Researcher: The target is an IclR helix-turn-helix domain-containing protein from Roseicitreum antarcticum: MGMERDLGLDVLNPVERDIICALAEIAEGCKTAVRTEQLCAHELLSAVPASSLHRALRGLLTRGWISHPEGRKAGLFMLVR

The starting design is a 67-residue minibinder: SPSEAVKDLAEYIEEVFDEDEEAAAAEVDDEEIQELINYVELFYKSGEITEEEAEALIELIYRKRRR

The two are predicted to dock like this:
């Protein structure tokens, strides 16, 4: 069984990991753009303060784990690959 | 605490509208506007900004909107 360290997930903080898991679950393995509203309603993220969610989303964008759909600048997120 | 969250949101809002590094007419459509408003409301409901601060940020969004 792969450890989180073996997949590179250990470089992410807990909120960032929860975002990745939530996106994967909502997308069901497809490249589906997910709205912030869907993320903050997700079980993994519903208790996360808005500022923490915001910082984690920005961090994931900066490090290339997630992206906005082409032409978008706000509110829609996709897993990169 | 409120002033930090307000600054973070204001900077994000301005970044969304004013990121014009490549002629990219940073065109923000109505759906993106609504998402920004929802984001401000999320901070308000979590208690991180006051009602007055949320109103000011929503006003900022509407003033930045291209319509």
């Amino acid at each position: 069984m792969g450890m989180e360290r073996d997949l590179g997930l250990d470089v992410l903080n807990p909120v960032e990991r929860d975002i990745i898991c939530a996106l994967a679950e909502i997308a069901e393995g497809c490249k589906t753009a997910v709205r912030t509203e869907q993320l903050c309603a997700h079980e993994l993220l519903s208790a996360v303060p808005a500022s923490s969610l915001h910082r984690a989303l920005r961090g994931l964008l900066t490090r290339g784990w997630i992206s906005h759909p082409e032409g978008r600048k706000a509110g829609l997120f996709m897993l990169v690959r | 605490s409120p002033s930090e969250a307000v600054k973070d949101l204001a900077e994000y809002i301005e970044e969304v509208f004013d990121e014009d590094e490549e002629a990219a007419a940073a065109e923000v459509d109505d759906e993106e506007i609504q998402e920004l408003i929802n984001y401000v409301e999320l901070f308000y409901k979590s208690g991180e900004i006051t009602e007055e601060e949320a109103e000011a940020l929503i006003e900022l969004i509407y003033r930045k909107r291209r319509r």

Where do they meet?

Modeller: The binder's first two helices cover target residues T36 and C40, the helical stretch from A50 to R58, and a loop carrying R72, K73 and A74. None of these binders has been made or assayed, so structures and outcomes alike are predictions.

Researcher: What does F43->Q + E48->Q do? Binder F43 rests against target A50, S51 and H54, while E48 hydrogen-bonds to S51 and the backbone of A50 and S51.

Modeller: Predicted binding is far weaker than for the starting design, and the mutant cannot be placed reliably. Losing the aromatic ring, the charge or both may be responsible.

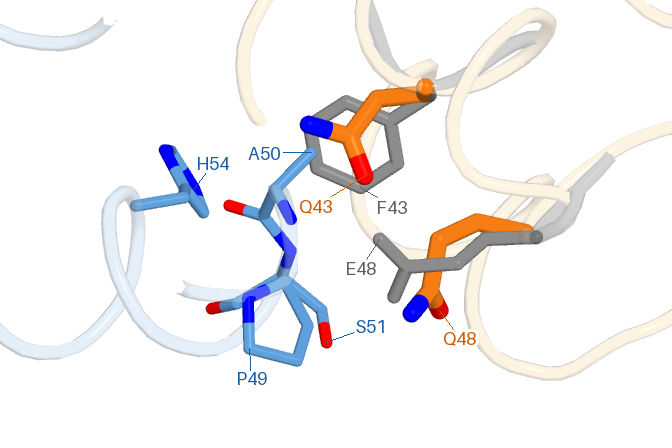
F43->Q + E48->Q is overlaid on the earlier pose near target A50, S51 and H54, with old side chains gray, new ones orange and target residues blue. These views use one predicted model apiece and draw its polar contacts as dashes; the description keeps to bonds found in a majority of the models.

Researcher: And Y12->Q + E15->D? Binder Y12 lies against target H54 and R58, and E15 forms a salt bridge with R58.

Modeller: This scores far below the start, with no dependable bound structure. Glutamine lacks tyrosine's broad face, and the shorter acid may not reach R58.

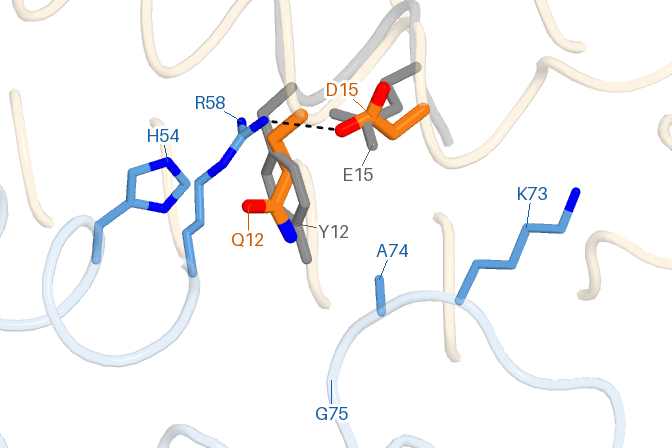
Y12->Q + E15->D is shown beside target H54 and R58.

Researcher: What about E32->D + Y39->L? Binder E32 touches target R72 and hydrogen-bonds to the K73 and A74 backbone. Y39 contacts target T36 and hydrogen-bonds to H54.

Modeller: Predicted affinity is higher, making this the best design so far. D32 keeps the backbone bonds, contacts K73 and gains a salt bridge with R72, while L39 simply leans on H54. The shorter acid may fit this basic loop better, though either change could account for the gain.

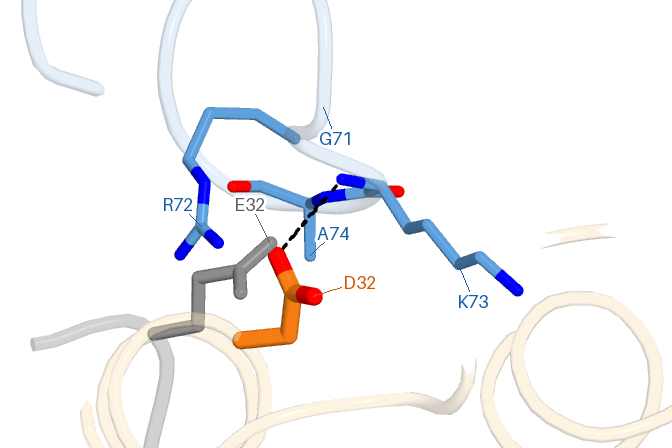
E32->D is shown against target R72, K73 and A74.

Researcher: On that background, E35->Q + L42->F + F43->N? Binder E35 pairs with target R35 and sits near E37, A74 and G75. L42 touches target C40 and A50, and F43 covers A50, S51 and H54.

Modeller: By the model, this is far less likely to bind, and its position is uncertain. Losing F43 is again a suspect, although a bulkier residue 42 could also interfere.

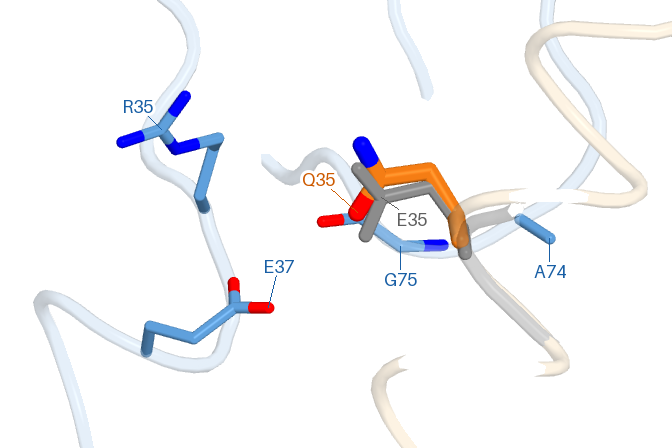
E35->Q appears near target R35 and E37.

Researcher: How about I33->A + S46->N? In the binder's second helix, I33 has no lasting target contact and S46 grazes target A50.

Modeller: Predicted binding is about the same, so neither change is kept. N46 adds a hydrogen bond to the A50 backbone, which may merely replace one to water.

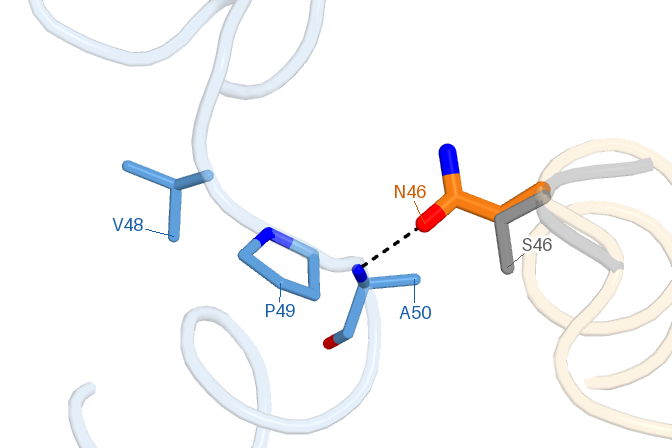
Binder S46->N appears beside target P49 and A50.

Researcher: And E15->V + D32->T + N38->R? Binder E15 and D32 pair with target R58 and R72 respectively, and N38 hydrogen-bonds to target E37.

Modeller: The modelled interaction gets weaker. Both salt bridges go, T32 only rests on K73, and R38 hardly reaches E37. New bonds from binder E4 to target R55 and binder Y12 to the K73 backbone apparently cannot compensate.

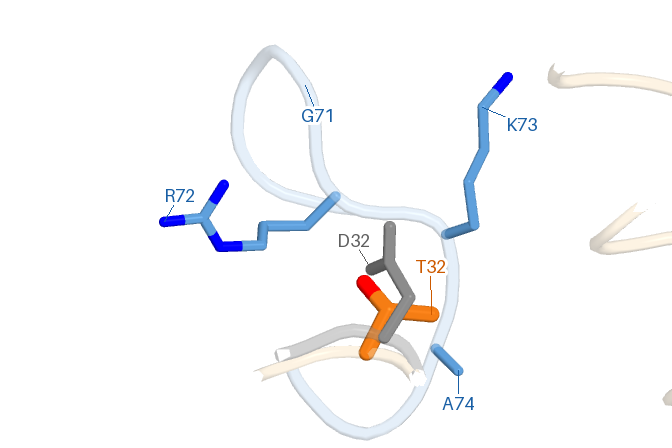
D32->T is drawn with target G71 through A74.

Researcher: What of E35->D + L39->D? Binder E35 pairs with target R35, and L39 lies against target H54.

Modeller: It scores below the best design so far. D35 keeps its salt bridge and binder E11 gains one with target R58, but D39 leaves H54 to hydrogen-bond with target T36. The likely cost is putting a charge where nonpolar packing was.

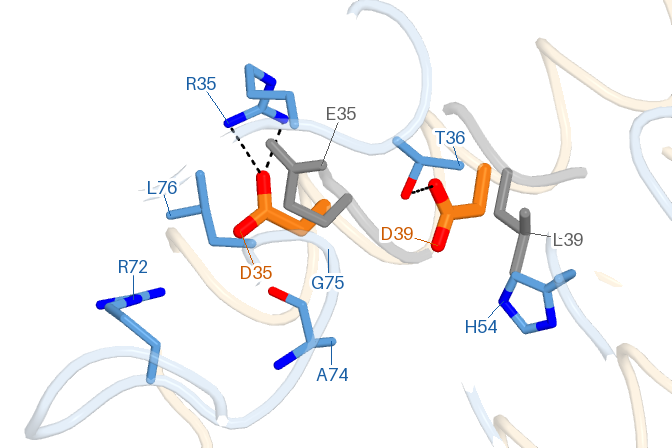
E35->D + L39->D is shown among target R35, T36 and H54.

Researcher: And A26->P + E35->D? The backbone of binder loop residue A26 hydrogen-bonds to target K73, and E35 has its R35 salt bridge.

Modeller: Predicted affinity is essentially unchanged, and the mutant is set aside. P26 keeps that bond. D35 pairs with target R35 and R72, while binder D29 loses R72, perhaps an even trade. This also points to L39->D as the previous mutant's problem.

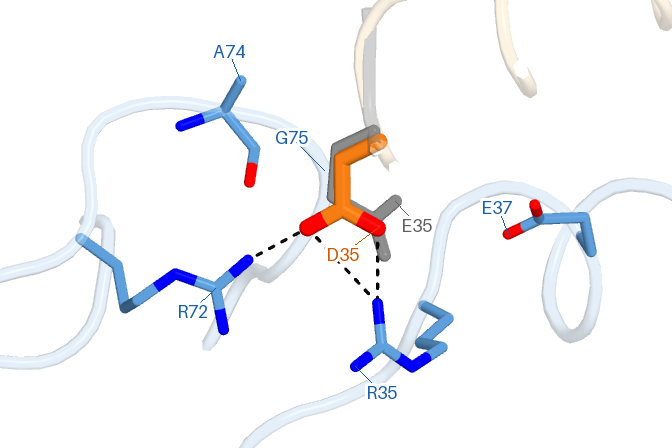
E35->D is drawn with target R35, E37 and R72.

Researcher: What happens with E31->R + D32->F + L39->F? Binder E31 and D32 both pair with target R72, and L39 touches H54.

Modeller: Predicted binding is far weaker, and no reliable arrangement emerges. Replacing two acids with a positive charge and a large ring probably suits the basic loop poorly, though F39 may contribute.

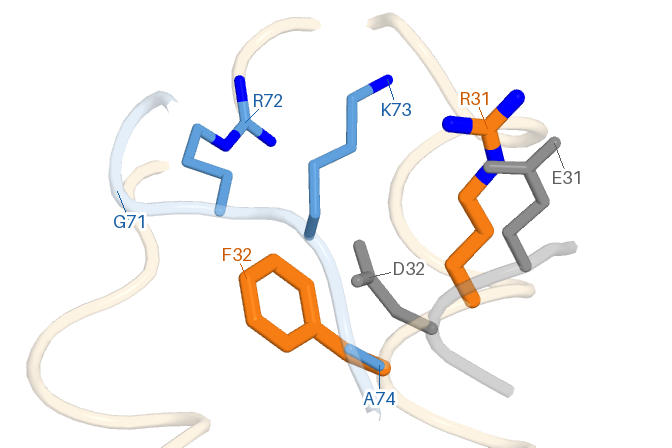
E31->R + D32->F appears beside target R72 and K73.

Researcher: And A26->T + S46->K? Binder A26 bonds to target K73 through its backbone, and S46 brushes target A50.

Modeller: It scores level with the best design so far, which stays. T26 hydrogen-bonds to K73, and K46 touches A50 and bonds to the backbone of the target's own S46. These contacts seem to add little.

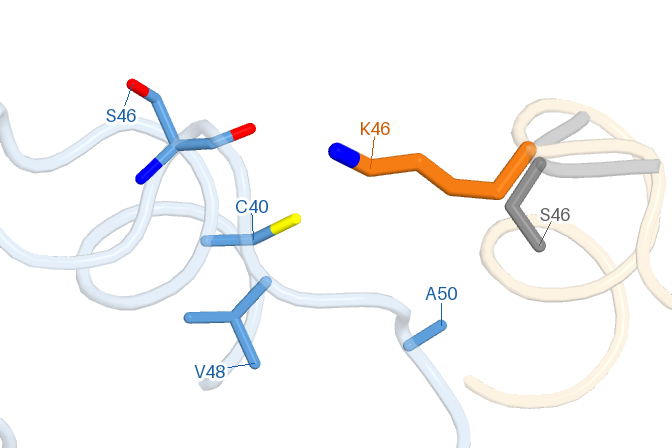
Binder S46->K is shown near target S46 and A50.

Researcher: How does A23->G + E35->A + E59->R fare? Of these binder residues, only E35 steadily engages the target, touching A74 and G75 and pairing with R35 close to the like-charged E37.

Modeller: The modelled interaction gets stronger, and all three changes carry forward. A35 touches just A74, and binder V16 regains a contact with target K73. Relief from E37 repulsion might help, but D35 also avoided that close approach without a gain, so the explanation is incomplete.

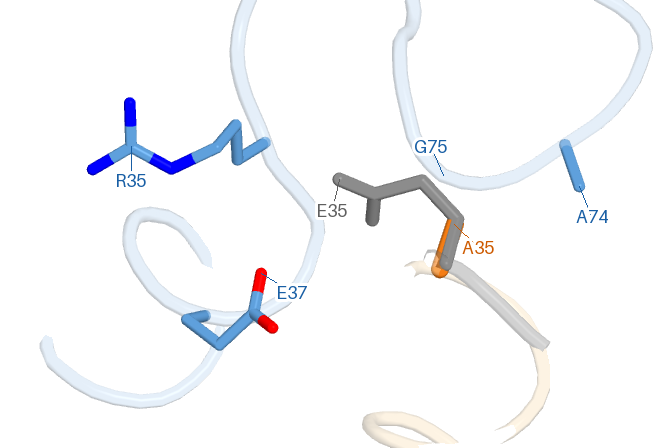
E35->A is drawn with target R35, E37 and A74.

Researcher: From there, A35->I + L36->W? Both binder residues sit against target A74.

Modeller: Predicted affinity is far lower, with no trustworthy placement. Two larger side chains probably crowd the target loop.

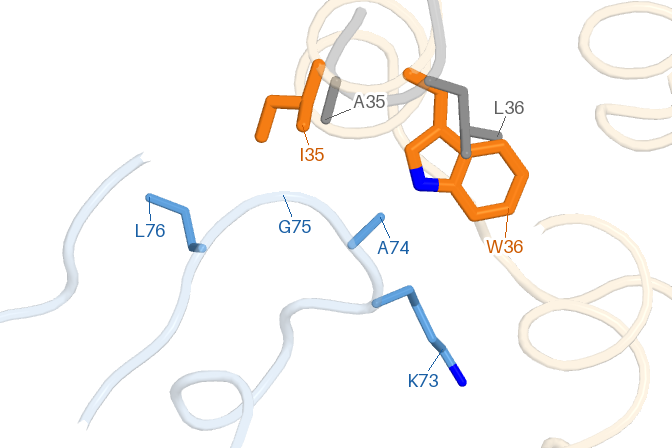
A35->I + L36->W appears beside target K73 through L76.

Researcher: And E19->M + F43->L + E48->R? Binder E19 skims target K73, F43 covers A50, S51 and H54, and E48 bonds to A50 and S51.

Modeller: This scores far below the best design so far and cannot be positioned with confidence. A50 and S51 begin a target helix, where exposed backbone NH groups generally favor an acid over arginine. Leucine may also fill the phenylalanine's space poorly.

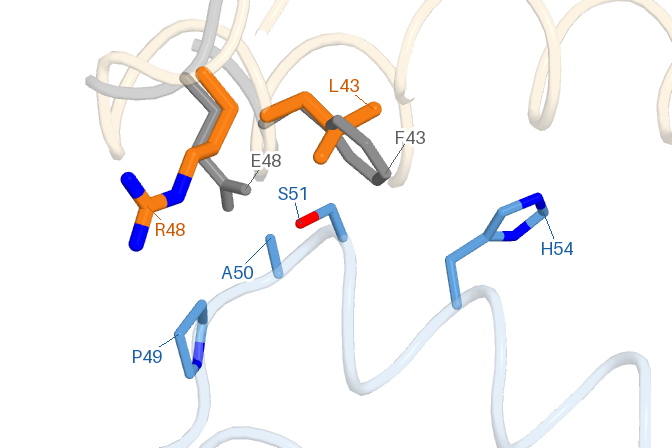
F43->L + E48->R is shown with target A50, S51 and H54.

Researcher: What about E27->P + E48->A? Binder E27 only grazes target K73, while E48 has those hydrogen bonds to A50 and S51.

Modeller: The mutant is less likely to bind, by the model. A48 makes no lasting contact, and binder D32 loses its bond to target A74. That suggests E48 matters even with F43 present, although the proline could share the blame.

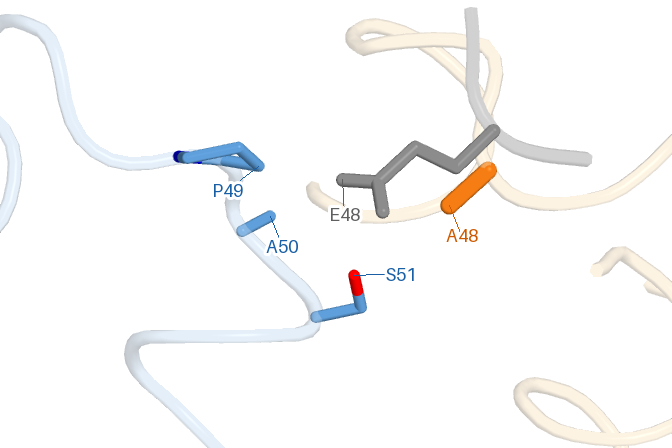
E48->A appears near target P49, A50 and S51.

Researcher: And E4->P + D8->Q, in the binder's first helix? E4 has no steady partner, and D8 forms a salt bridge with target R55.

Modeller: Predicted binding is stronger, so this becomes the best design so far. Q8 hydrogen-bonds to target H54, R55 and the S51 backbone, and lies against S51 and R55. An amide both donates and accepts hydrogen bonds, which plausibly outweighs the lost salt bridge. P4 makes no steady contact but could act indirectly.

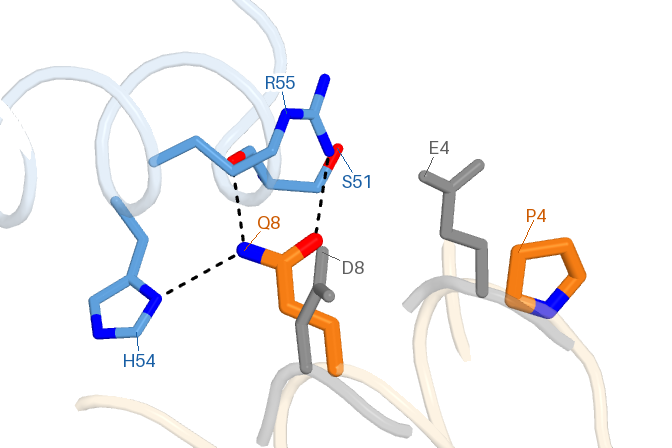
E4->P + D8->Q is drawn with target S51, H54 and R55.

Researcher: What does E22->Q + A26->P + D29->S + R67->Q do? In the binder's loops, A26 brushes target K73, D29 brushes G71, and the others have no regular contact.

Modeller: It scores above the best design so far and is kept. P26 still grazes K73, S29 lightly meets G71 and R72, and neither glutamine engages the target. The contacts do not explain the gain.

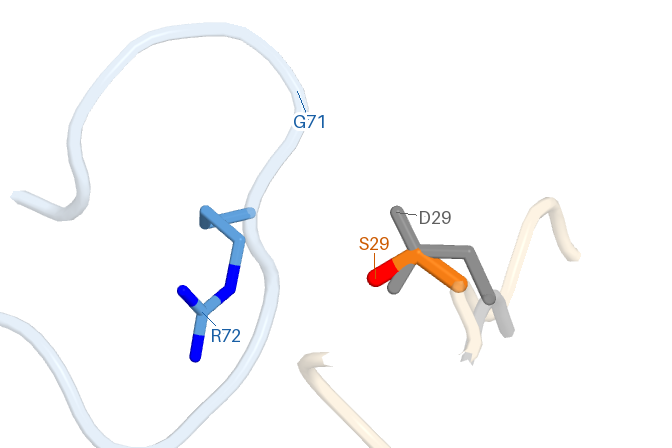
D29->S is shown beside target G71 and R72.

Researcher: Which design is best overall?

Modeller: That one, which also inherits E32->D + Y39->L, A23->G + E35->A + E59->R, and E4->P + D8->Q. It scores far above the start, with a confidently predicted interface.

Its sequence is: SPSPAVKQLAEYIEEVFDEDEQGAAPEVSDEDIQALINLVELFYKSGEITEEEAEALIRLIYRKRRQ

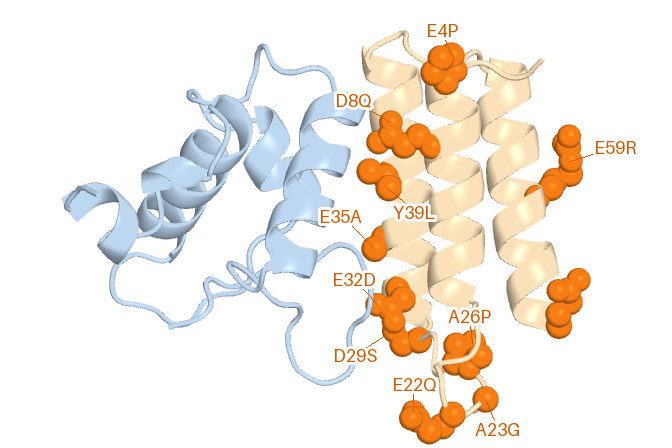
The final complex shows the target in pale blue and the binder in pale orange, with side chains that differ from the start as orange spheres.

Researcher: So what does this target want from a binder?

Modeller: The changes come in groups, so individual roles are inferred. The predictions favor acids at three binder positions: E15 facing target R58, D32 holding R72 and the K73 and A74 backbone, and E48 at the helix beginning with A50 and S51. They also favor glutamine at binder position 8, hydrogen-bonding to target S51, H54 and R55.

Aromatic and nonpolar side chains supply the packing. Binder Y12, L39 and F43 surround target H54, L42 lies against T36, E37 and C40, and a small A35 sits with L36 against A74.

The predictions argue against removing those acids, replacing the rings at 12 and 43, putting an acid at 39, or enlarging 35 and 36 together. Not every polar contact needs protecting, though: designs score higher without the salt bridges from positions 8 and 35, and new hydrogen bonds from binder position 46 bring no predicted gain.